# Reading the interface between a minibinder and an anti-sigma factor antagonist

The target is an anti-sigma factor antagonist from Streptomyces: MGTTADLSQGYRVIRATGELDILTTPLLAGKLAEAQRGNRIPYLVADLTDVTFMDCTALGPLCTTRARCLDRTGWLRLVYSGRAVGLLLRAVDLTGAFPRYATVDAARQGVASAGCH

The starting design is an 85-residue minibinder: MEELIEELEEVLVEILKEYVIVGIKYDPGNKKLIIYVEYKNPKTGEPKQKYIFAAYPYDNEEEIEKMLEKYIERFRKYLELQKKQ

The predicted pose of the binder on its target:
């Protein structure tokens, strides 16, 4: 479990599991909003490794959060698999905005998946 | 299948508050189903915009219908929860 108080490390981790759809999107949006509050530069990792399904209702909060992080010179990086989350992001052409990171550590370092050539 | 698509359309119209038509594309070569939503002008029927709404990994048509039924049920549950507030 990541910690909400570990701002001294310069990044935060938001974890989601299961389905990211109309029922669960409000919870995701709330976690993302909380993670970027304050006047620190928002460096956020959304760990979607255990997300088994995602539809476009979840893309709104992700895109909004990404834009807000970039406005404050931060970033939002996603950890996800190529099946569920990856399938949707490829279908809607968002892999440029959300390159795949294999692990939270890789996302923290900005090292995208090896298959990104 | 047509009945499930119509039911999904009804639910999405209620959730999106827009006139929409649902389309489904089965791509067996890539083992995926794409759900499209097309926004239309309610008076003329002319298209405004078309989006990919969801993409599912699956292997066969029976899985598609089961996935659609589950998805519709989750949308209806969302609408039920909204009405309780």
């Amino acid at each position: 479990m990541g910690t909400t108080a570990d701002l001294s490390q310069g990044y935060r981790v938001i974890r989601a599991t299961g389905e990211l759809d109309i029922l669960t999107t409000p919870l995701l949006a709330g976690k993302l909003a909380e993670a970027q509050r304050g006047n620190r530069i928002p460096y956020l990792v959304a760990d979607l490794t255990d997300v088994t399904f995602m539809d476009c209702t979840a893309l709104g909060p992700l895109c909004t959060t990404r834009a807000r992080c970039l406005d404050r010179t931060g970033w939002l990086r996603l950890v996800y698999s190529g099946r569920a989350v990856g399938l949707l992001l490829r279908a809607v052409d968002l892999t440029g905005a959300f390159p795949r990171y294999a692990t939270v550590d890789a996302a923290r370092q900005g090292v995208a998946s090896a298959g990104c050539h | 299948m047509e009945e499930l698509i119509e039911e999904l359309e009804e639910v999405l119209v209620e959730i999106l508050k827009e006139y929409v038509i649902v389309g489904i594309k089965y791509d067996p070569g890539n083992k995926k189903l794409i759900i499209y939503v097309e926004y239309k002008n309610p008076k003329t029927g002319e298209p405004k915009q078309k989006y990919i709404f969801a993409a599912y990994p699956y292997d066969n048509e029976e899985e598609i219908e089961k996935m659609l039924e589950k998805y519709i049920e989750r949308f209806r549950k969302y609408l039920e929860l909204q009405k309780k507030q």

All structures and binding outcomes here come from computation, not measurement.

The site on the target has three parts. One loop carries acidic Glu19 and Asp21 beside hydrophobic Ile22 and Leu23. A central stretch runs from Phe53 through Asp55 to Thr57. A helix presents nonpolar Leu87, Leu88, Ala91 and Val92, along with Arg83 and Arg90.

The binder lays its third strand across the central stretch and the helix, while its second helix faces the acidic loop. Both chains have a Phe53, so keep track of which is meant. Mutations are always in the binder, and each design is made from, and compared with, the best one so far, called the incumbent.

## The third strand and second helix

The first design makes Tyr56→Met in the third strand, where the tyrosine rests against target Phe53. It is predicted to bind more weakly, and the starting design remains the incumbent. No reliable bound arrangement emerges, so we can only infer that a flexible methionine is a poor substitute for contact between aromatic rings.

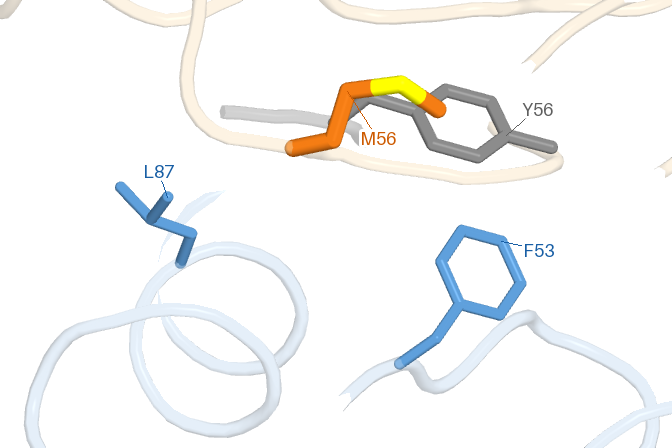
Tyr56→Met is shown with the old side chain in gray, the new one in orange, and target Phe53 and Leu87 in blue. Each close-up shows one of several predicted models, with close polar atoms joined by dashes; some don't hold up in repeat predictions, and the text doesn't count them.

Phe53→Asn changes a residue on the same strand that touches target Thr57 and shares a backbone hydrogen bond with target Cys56. This design is predicted to bind far more weakly and is dropped. Its placement is uncertain. Asparagine could make the same backbone bond, which suggests that the ring matters, perhaps by shielding that bond or steadying the strand.

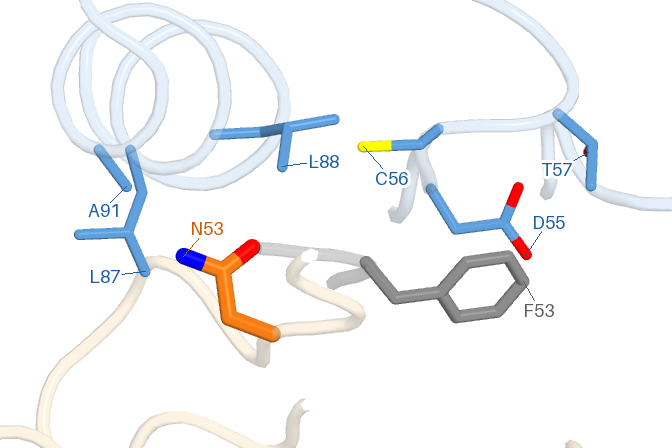
Phe53→Asn is overlaid on the incumbent's pose, among target Asp55, Cys56, Thr57, Leu87, Leu88 and Ala91.

In the second helix, Arg74→His replaces a side chain that lies against target Glu19 and Leu23 and forms a salt bridge with target Asp21. Predicted binding is much weaker, so arginine stays. The variant has no dependable pose, but histidine, shorter and mostly uncharged, probably cannot satisfy the acidic loop as arginine does.

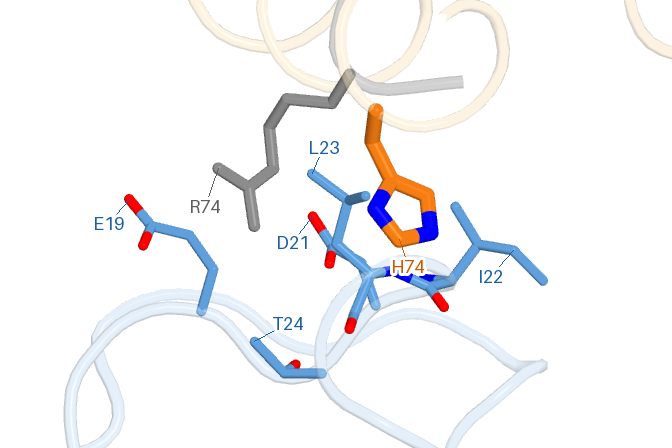
Arg74→His is placed on the incumbent's pose beside target Glu19, Asp21, Ile22, Leu23 and Thr24.

The next design combines Ile34→Glu/Ile52→Leu/Tyr71→Phe/Phe75→Arg. Ile34, in the second strand, has no lasting target contact, while Ile52 meets target Ala91 and Val92. Tyr71 touches target Phe53 and Asp55, hydrogen-bonding to the latter, and Phe75 leans on target Ile22. The design is predicted to bind about as tightly as the incumbent, which stays. Leu52 retains only target Ala91 and Phe71 only target Phe53, whereas Arg75 keeps target Ile22 and adds a salt bridge to Asp55. Glu34 finds no partner. Gains and losses may be cancelling.

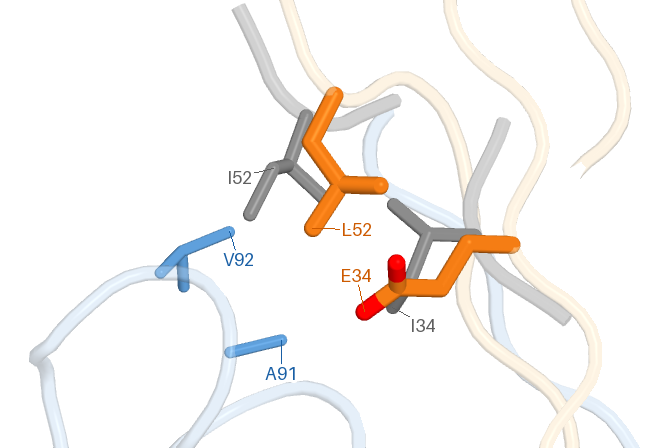
Ile52→Leu and Ile34→Glu appear with target Ala91 and Val92.

Phe75→Ile, made alone, puts a smaller, branched side chain where the ring meets target Ile22. It is predicted to bind far more tightly and becomes the incumbent. Ile75 only grazes target Ile22, but binder Phe53 now nestles against target Cys56, and binder Ala54 against target Phe53. Removing bulk from the helix plausibly lets the strand settle closer, so a mutation's benefit need not appear in its own contacts.

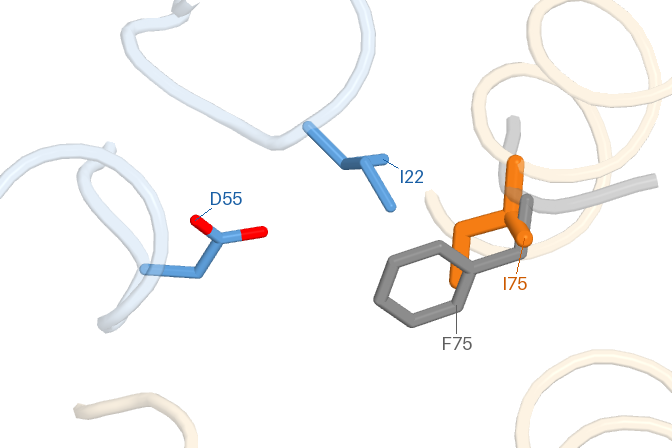
Phe75→Ile is shown near target Ile22 and Asp55.

## The centre of the interface and its rim

Phe53→Met/Ala55→Tyr/Tyr56→Pro/Tyr71→Leu alters strand and helix together. In the incumbent, binder Phe53 contacts target Asp55 and Cys56, Ala55 sits against target Leu87 and Leu88, and both tyrosines touch target Phe53, with Tyr71 also bonded to target Asp55. The combination is predicted to bind far more weakly and is discarded. No trustworthy pose results. Proline could disrupt the strand and a tyrosine at 55 could crowd it, but no mutation can be singled out.

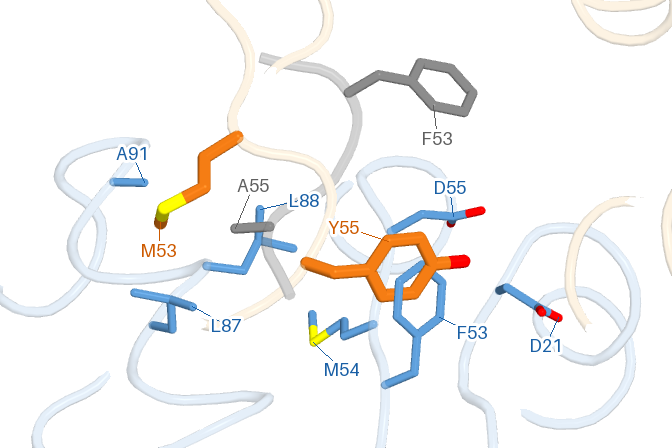
Ala55→Tyr and Phe53→Met are overlaid on the incumbent's pose, with target residues including Phe53, Asp55, Leu87 and Leu88.

Ala54→Glu lengthens a strand residue that lies against target Phe53 and Asp55. The prediction is for much weaker binding, and alanine is retained. The complex has no well-defined arrangement. A likely cause is that glutamate needs more room and brings negative charge next to the target's aspartate.

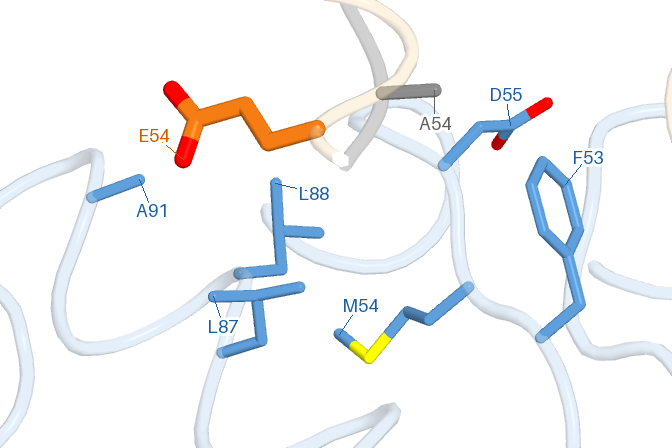
Ala54→Glu is set on the incumbent's pose near target Phe53, Met54, Asp55, Leu87, Leu88 and Ala91.

Near the end of the second helix, Leu81→Glu replaces a residue that just brushes target Leu23. The design is predicted to bind far more weakly and is not kept. Glu81 makes no regular contact, and distant interactions disappear: binder Ala55 leaves target Leu88, while binder Pro57 and Asp59 lose target Arg83. Added negative charge may be unwelcome on the side facing the acidic loop, though the local contacts do not explain so large an effect.

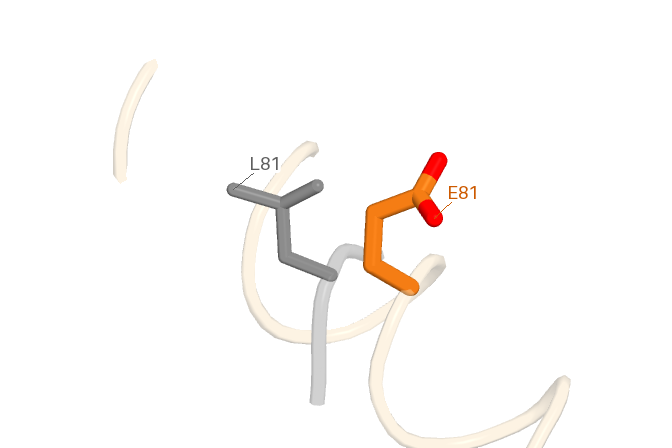
Leu81→Glu is shown with the old binder laid onto the new pose and no target residue near enough to draw.

Ala55→Phe puts a ring where a methyl group meets target Leu87 and Leu88. Binding is predicted to be much weaker, so the incumbent stands. Phe55 scarcely reaches target Leu87, binder Lys32 loses that same leucine, and binder Ala54 parts from target Phe53. The space seems to fit alanine, with a larger group prying the surfaces apart despite being hydrophobic.

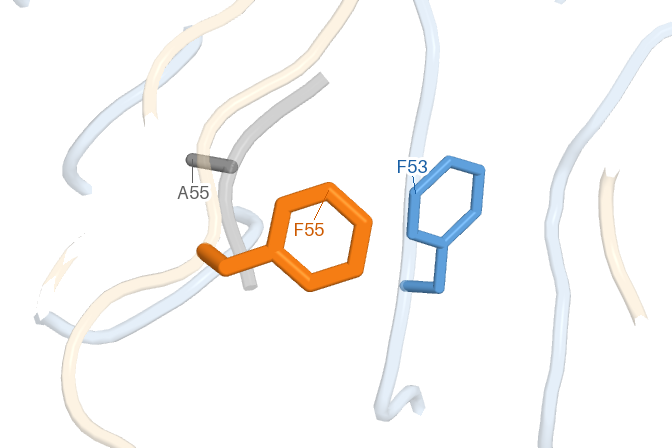
Ala55→Phe appears with target Phe53, the old binder superimposed on the new pose.

Lys77→Arg exchanges positive residues at a helix position touching target Leu23. Predicted binding is essentially unchanged, and lysine stays. Arginine keeps the leucine contact, while binder Phe53 shifts its packing from target Cys56 to Thr57. Either side chain can apparently offer its hydrocarbon stem to the leucine.

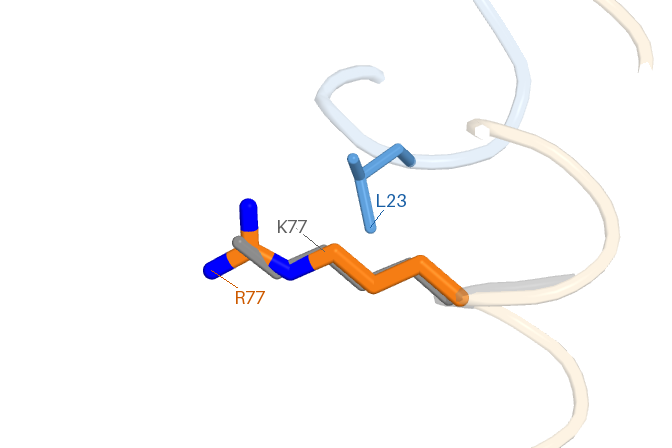
Lys77→Arg is drawn beside target Leu23.

Tyr56→Leu/Arg74→Gln/Lys77→Glu/Leu81→Ile changes the strand tyrosine on target Phe53 and the helix residues around target Leu23. Of these, Arg74 also forms salt bridges with target Glu19 and Asp21 in the incumbent. This design is predicted to bind far more weakly and is set aside. It docks differently, with Leu56 skimming target Asp55, Gln74 on target Thr57, Ile81 on target Gly60, and Glu77 unengaged. Loss of positive charge opposite the acidic loop is a reasonable suspect, though the mutations cannot be separated.

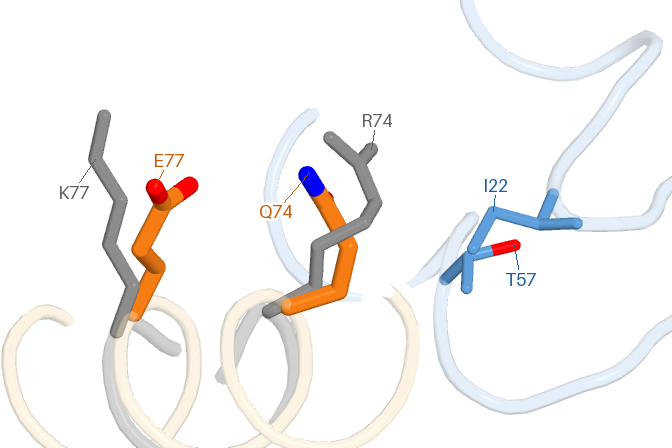
Arg74→Gln and Lys77→Glu are shown with target Ile22 and Thr57, the old binder laid onto the new pose.

Ile52→Asn/Ala54→Val/Ala55→Val/Tyr56→Leu lies wholly in the third strand. Ile52 covers target Ala91 and Val92, Ala54 meets target Phe53 and Asp55, Ala55 meets target Leu87 and Leu88, and Tyr56 touches target Phe53. Much weaker binding is predicted, and none of these is carried forward. The binder shifts. Asn52 trades nonpolar contact for a hydrogen bond to the backbone of target Ala91, and Val55 loses target Leu88, although Val54 and Leu56 keep their partners. Binder Lys32 also loses target Leu87, and Arg74 its salt bridge to target Glu19. The reshaped strand probably seats less well as a whole.

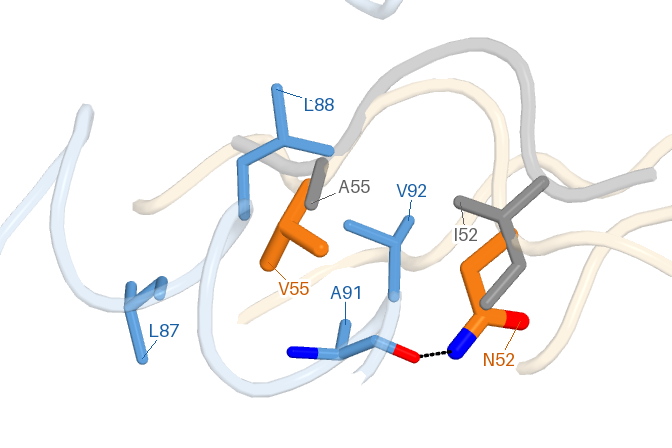
Ala55→Val and Ile52→Asn are shown with target Leu87, Leu88, Ala91 and Val92.

Tyr71→Lys removes the helix ring that lies against target Phe53 and hydrogen-bonds to target Asp55. It is predicted to bind far more weakly, leaving the incumbent in place. The variant cannot be positioned with confidence. Lysine could in principle pair with the aspartate, but charge apparently does not replace a rigid ring bearing a well-placed hydroxyl.

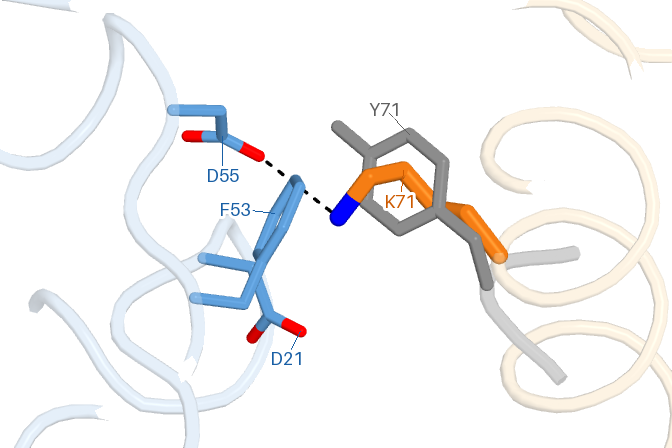
Tyr71→Lys appears with target Asp21, Phe53 and Asp55.

## The second strand and the face of the second helix

Tyr39→Glu changes a second-strand residue with no persistent target contact. The design is predicted to bind more tightly, and Glu39 joins Ile75 in the incumbent. The glutamate has no steady partner either, but binder Phe53 gains contact with target Thr57, and Ile75 sits more firmly on target Ile22. The effect is presumably indirect, and the contacts do not reveal its cause.

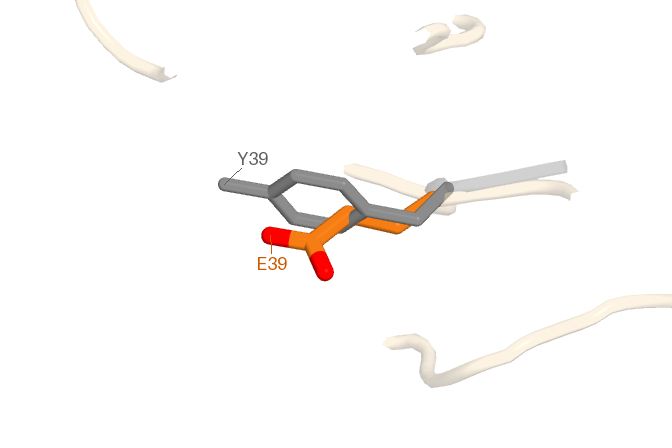
Tyr39→Glu is shown with no target residue close enough to draw.

Ile75→Tyr returns an aromatic ring to the position touching target Ile22. Predicted binding is far weaker, so isoleucine remains. Tyr75 keeps that contact and hydrogen-bonds to target Asp55, but binder Tyr71 loses its hold on the aspartate, and Ile15 in the binder's first helix loses target Ile22. The new ring seems to displace its neighbours, consistent with the earlier gain from removing phenylalanine here.

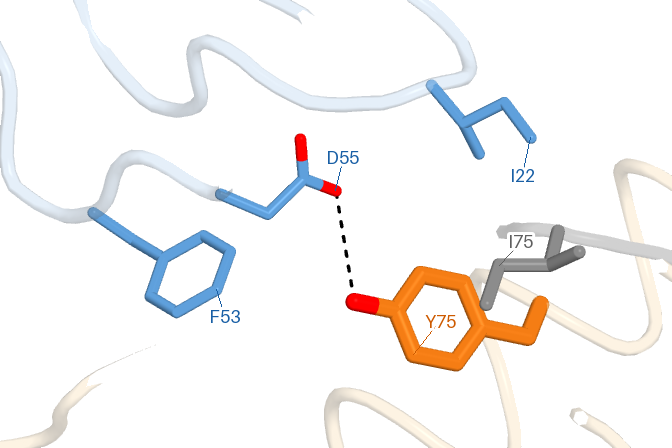
Ile75→Tyr is drawn among target Ile22, Phe53 and Asp55.

Tyr71→Phe, now alone, deletes the hydroxyl that bonds to target Asp55 and leaves the ring that meets target Phe53. It is predicted to bind much more weakly and is rejected. The ring still touches target Phe53 but no longer Asp55, and contacts made by binder Phe53, Ala54 and Ile75 fall away. The hydroxyl probably anchors this region. In the earlier combination containing Phe71, the bridge from Arg75 to target Asp55 may have masked its absence.

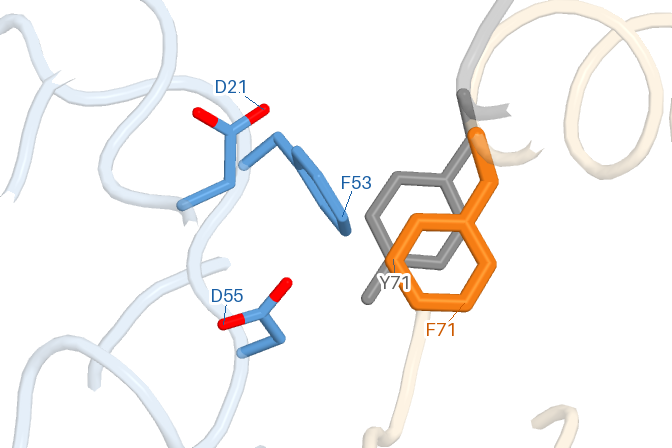
Tyr71→Phe is shown beside target Asp21, Phe53 and Asp55.

Lys70→Arg alters a helix residue that forms a salt bridge with target Glu19. The design is predicted to bind about equally well, and the incumbent is unchanged. Arginine makes the same bridge, suggesting that either positive group serves.

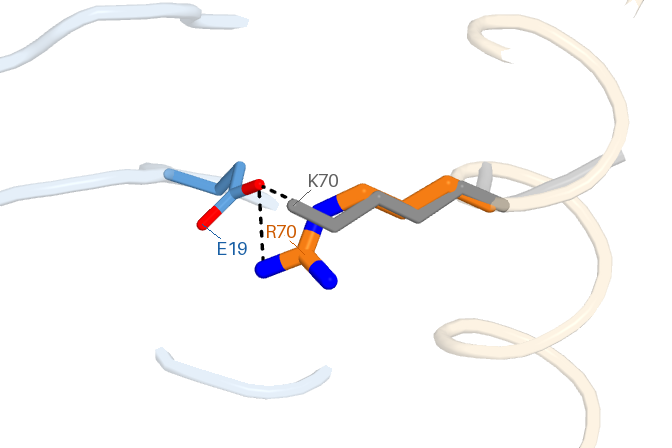
Lys70→Arg appears with target Glu19.

Leu81→Arg revisits the light contact with target Leu23. There is little difference in predicted binding, so leucine is kept. Arginine rests more fully on target Leu23 without evident benefit. Set beside the glutamate result, this suggests that the sign of a charge here matters more than the loss of leucine.

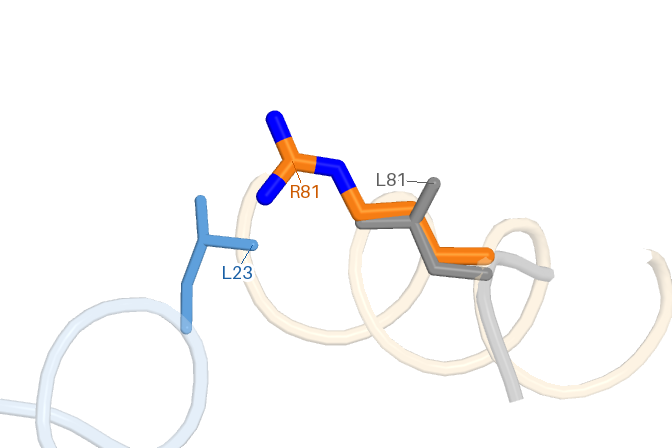
Leu81→Arg is drawn next to target Leu23.

## Opposite the target helix

Asn30→Lys/Lys31→Gly/Lys32→Glu/Ile52→Val spans a binder loop and the second and third strands. Asn30 and Lys31 have no consistent target partners, Lys32 lies against target Leu87, and Ile52 covers target Ala91 and Val92. The design is predicted to bind more tightly and takes over as the incumbent. Glu32 keeps the leucine contact and forms a salt bridge with target Arg90, Lys30 and Gly31 lightly touch target Arg83, and Val52 retains isoleucine's partners. Binder Ile34 gains target Leu87 and Pro57 gains target Ala84, while binder Phe53 and Ile75 give up some packing. Reversing the charge opposite target Arg90 is an attractive explanation, but no design tests it alone.

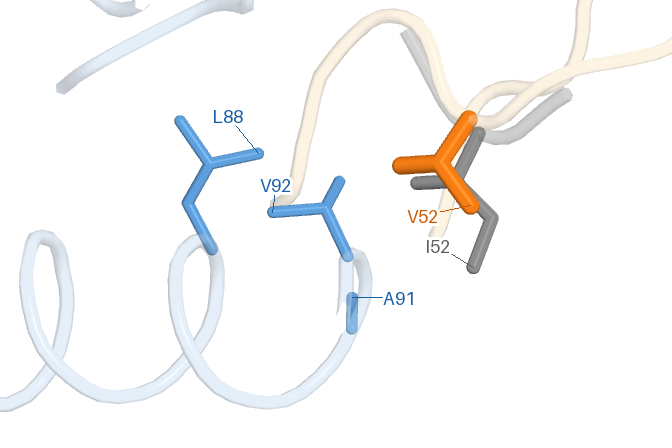
Ile52→Val is shown with target Leu88, Ala91 and Val92.

## The whole interface

The best design carries Asn30→Lys/Lys31→Gly/Lys32→Glu/Tyr39→Glu/Ile52→Val/Phe75→Ile. It is predicted to bind far more tightly than the starting design, with a confidently modelled interface.

Its sequence is: MEELIEELEEVLVEILKEYVIVGIKYDPGKGELIIYVEEKNPKTGEPKQKYVFAAYPYDNEEEIEKMLEKYIERIRKYLELQKKQ

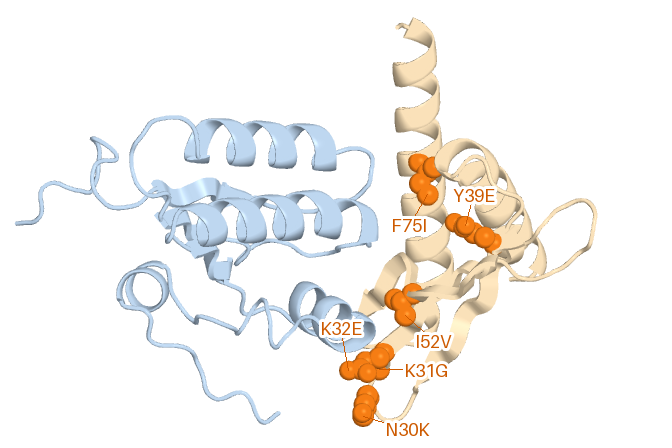
The final complex is shown with the target in pale blue, the binder in pale orange, and side chains that differ from the start as orange spheres.

Along the binder's third strand, the predictions favor a close fit: phenylalanine at 53, with its backbone bonded to target Cys56, small alanines at 54 and 55, and tyrosine at 56 against target Phe53. A branched nonpolar residue at 52 suits target Ala91 and Val92. In the best design, binder Pro57 also lies on the target helix, and binder Glu32 and Asp59 pair with target Arg90 and Arg83, though their separate contributions are untested.

On the second helix, the predictions favor tyrosine at 71, with its hydroxyl on target Asp55, arginine at 74 facing target Glu19 and Asp21, and compact isoleucine at 75. Lysine or arginine serves at 70 and 77, while binder Ile15 and Tyr78, never varied, cover the hydrophobic part of the acidic loop. Glutamate at 39 is favored for reasons the contacts leave open.

The changes to avoid, according to these predictions, are added bulk at binder positions 54 and 55, loss of the rings at 53 and 56, an aromatic ring at 75, negative charge at 54 or 81, and replacement of Tyr71 or Arg74 with nothing to take over their polar contacts.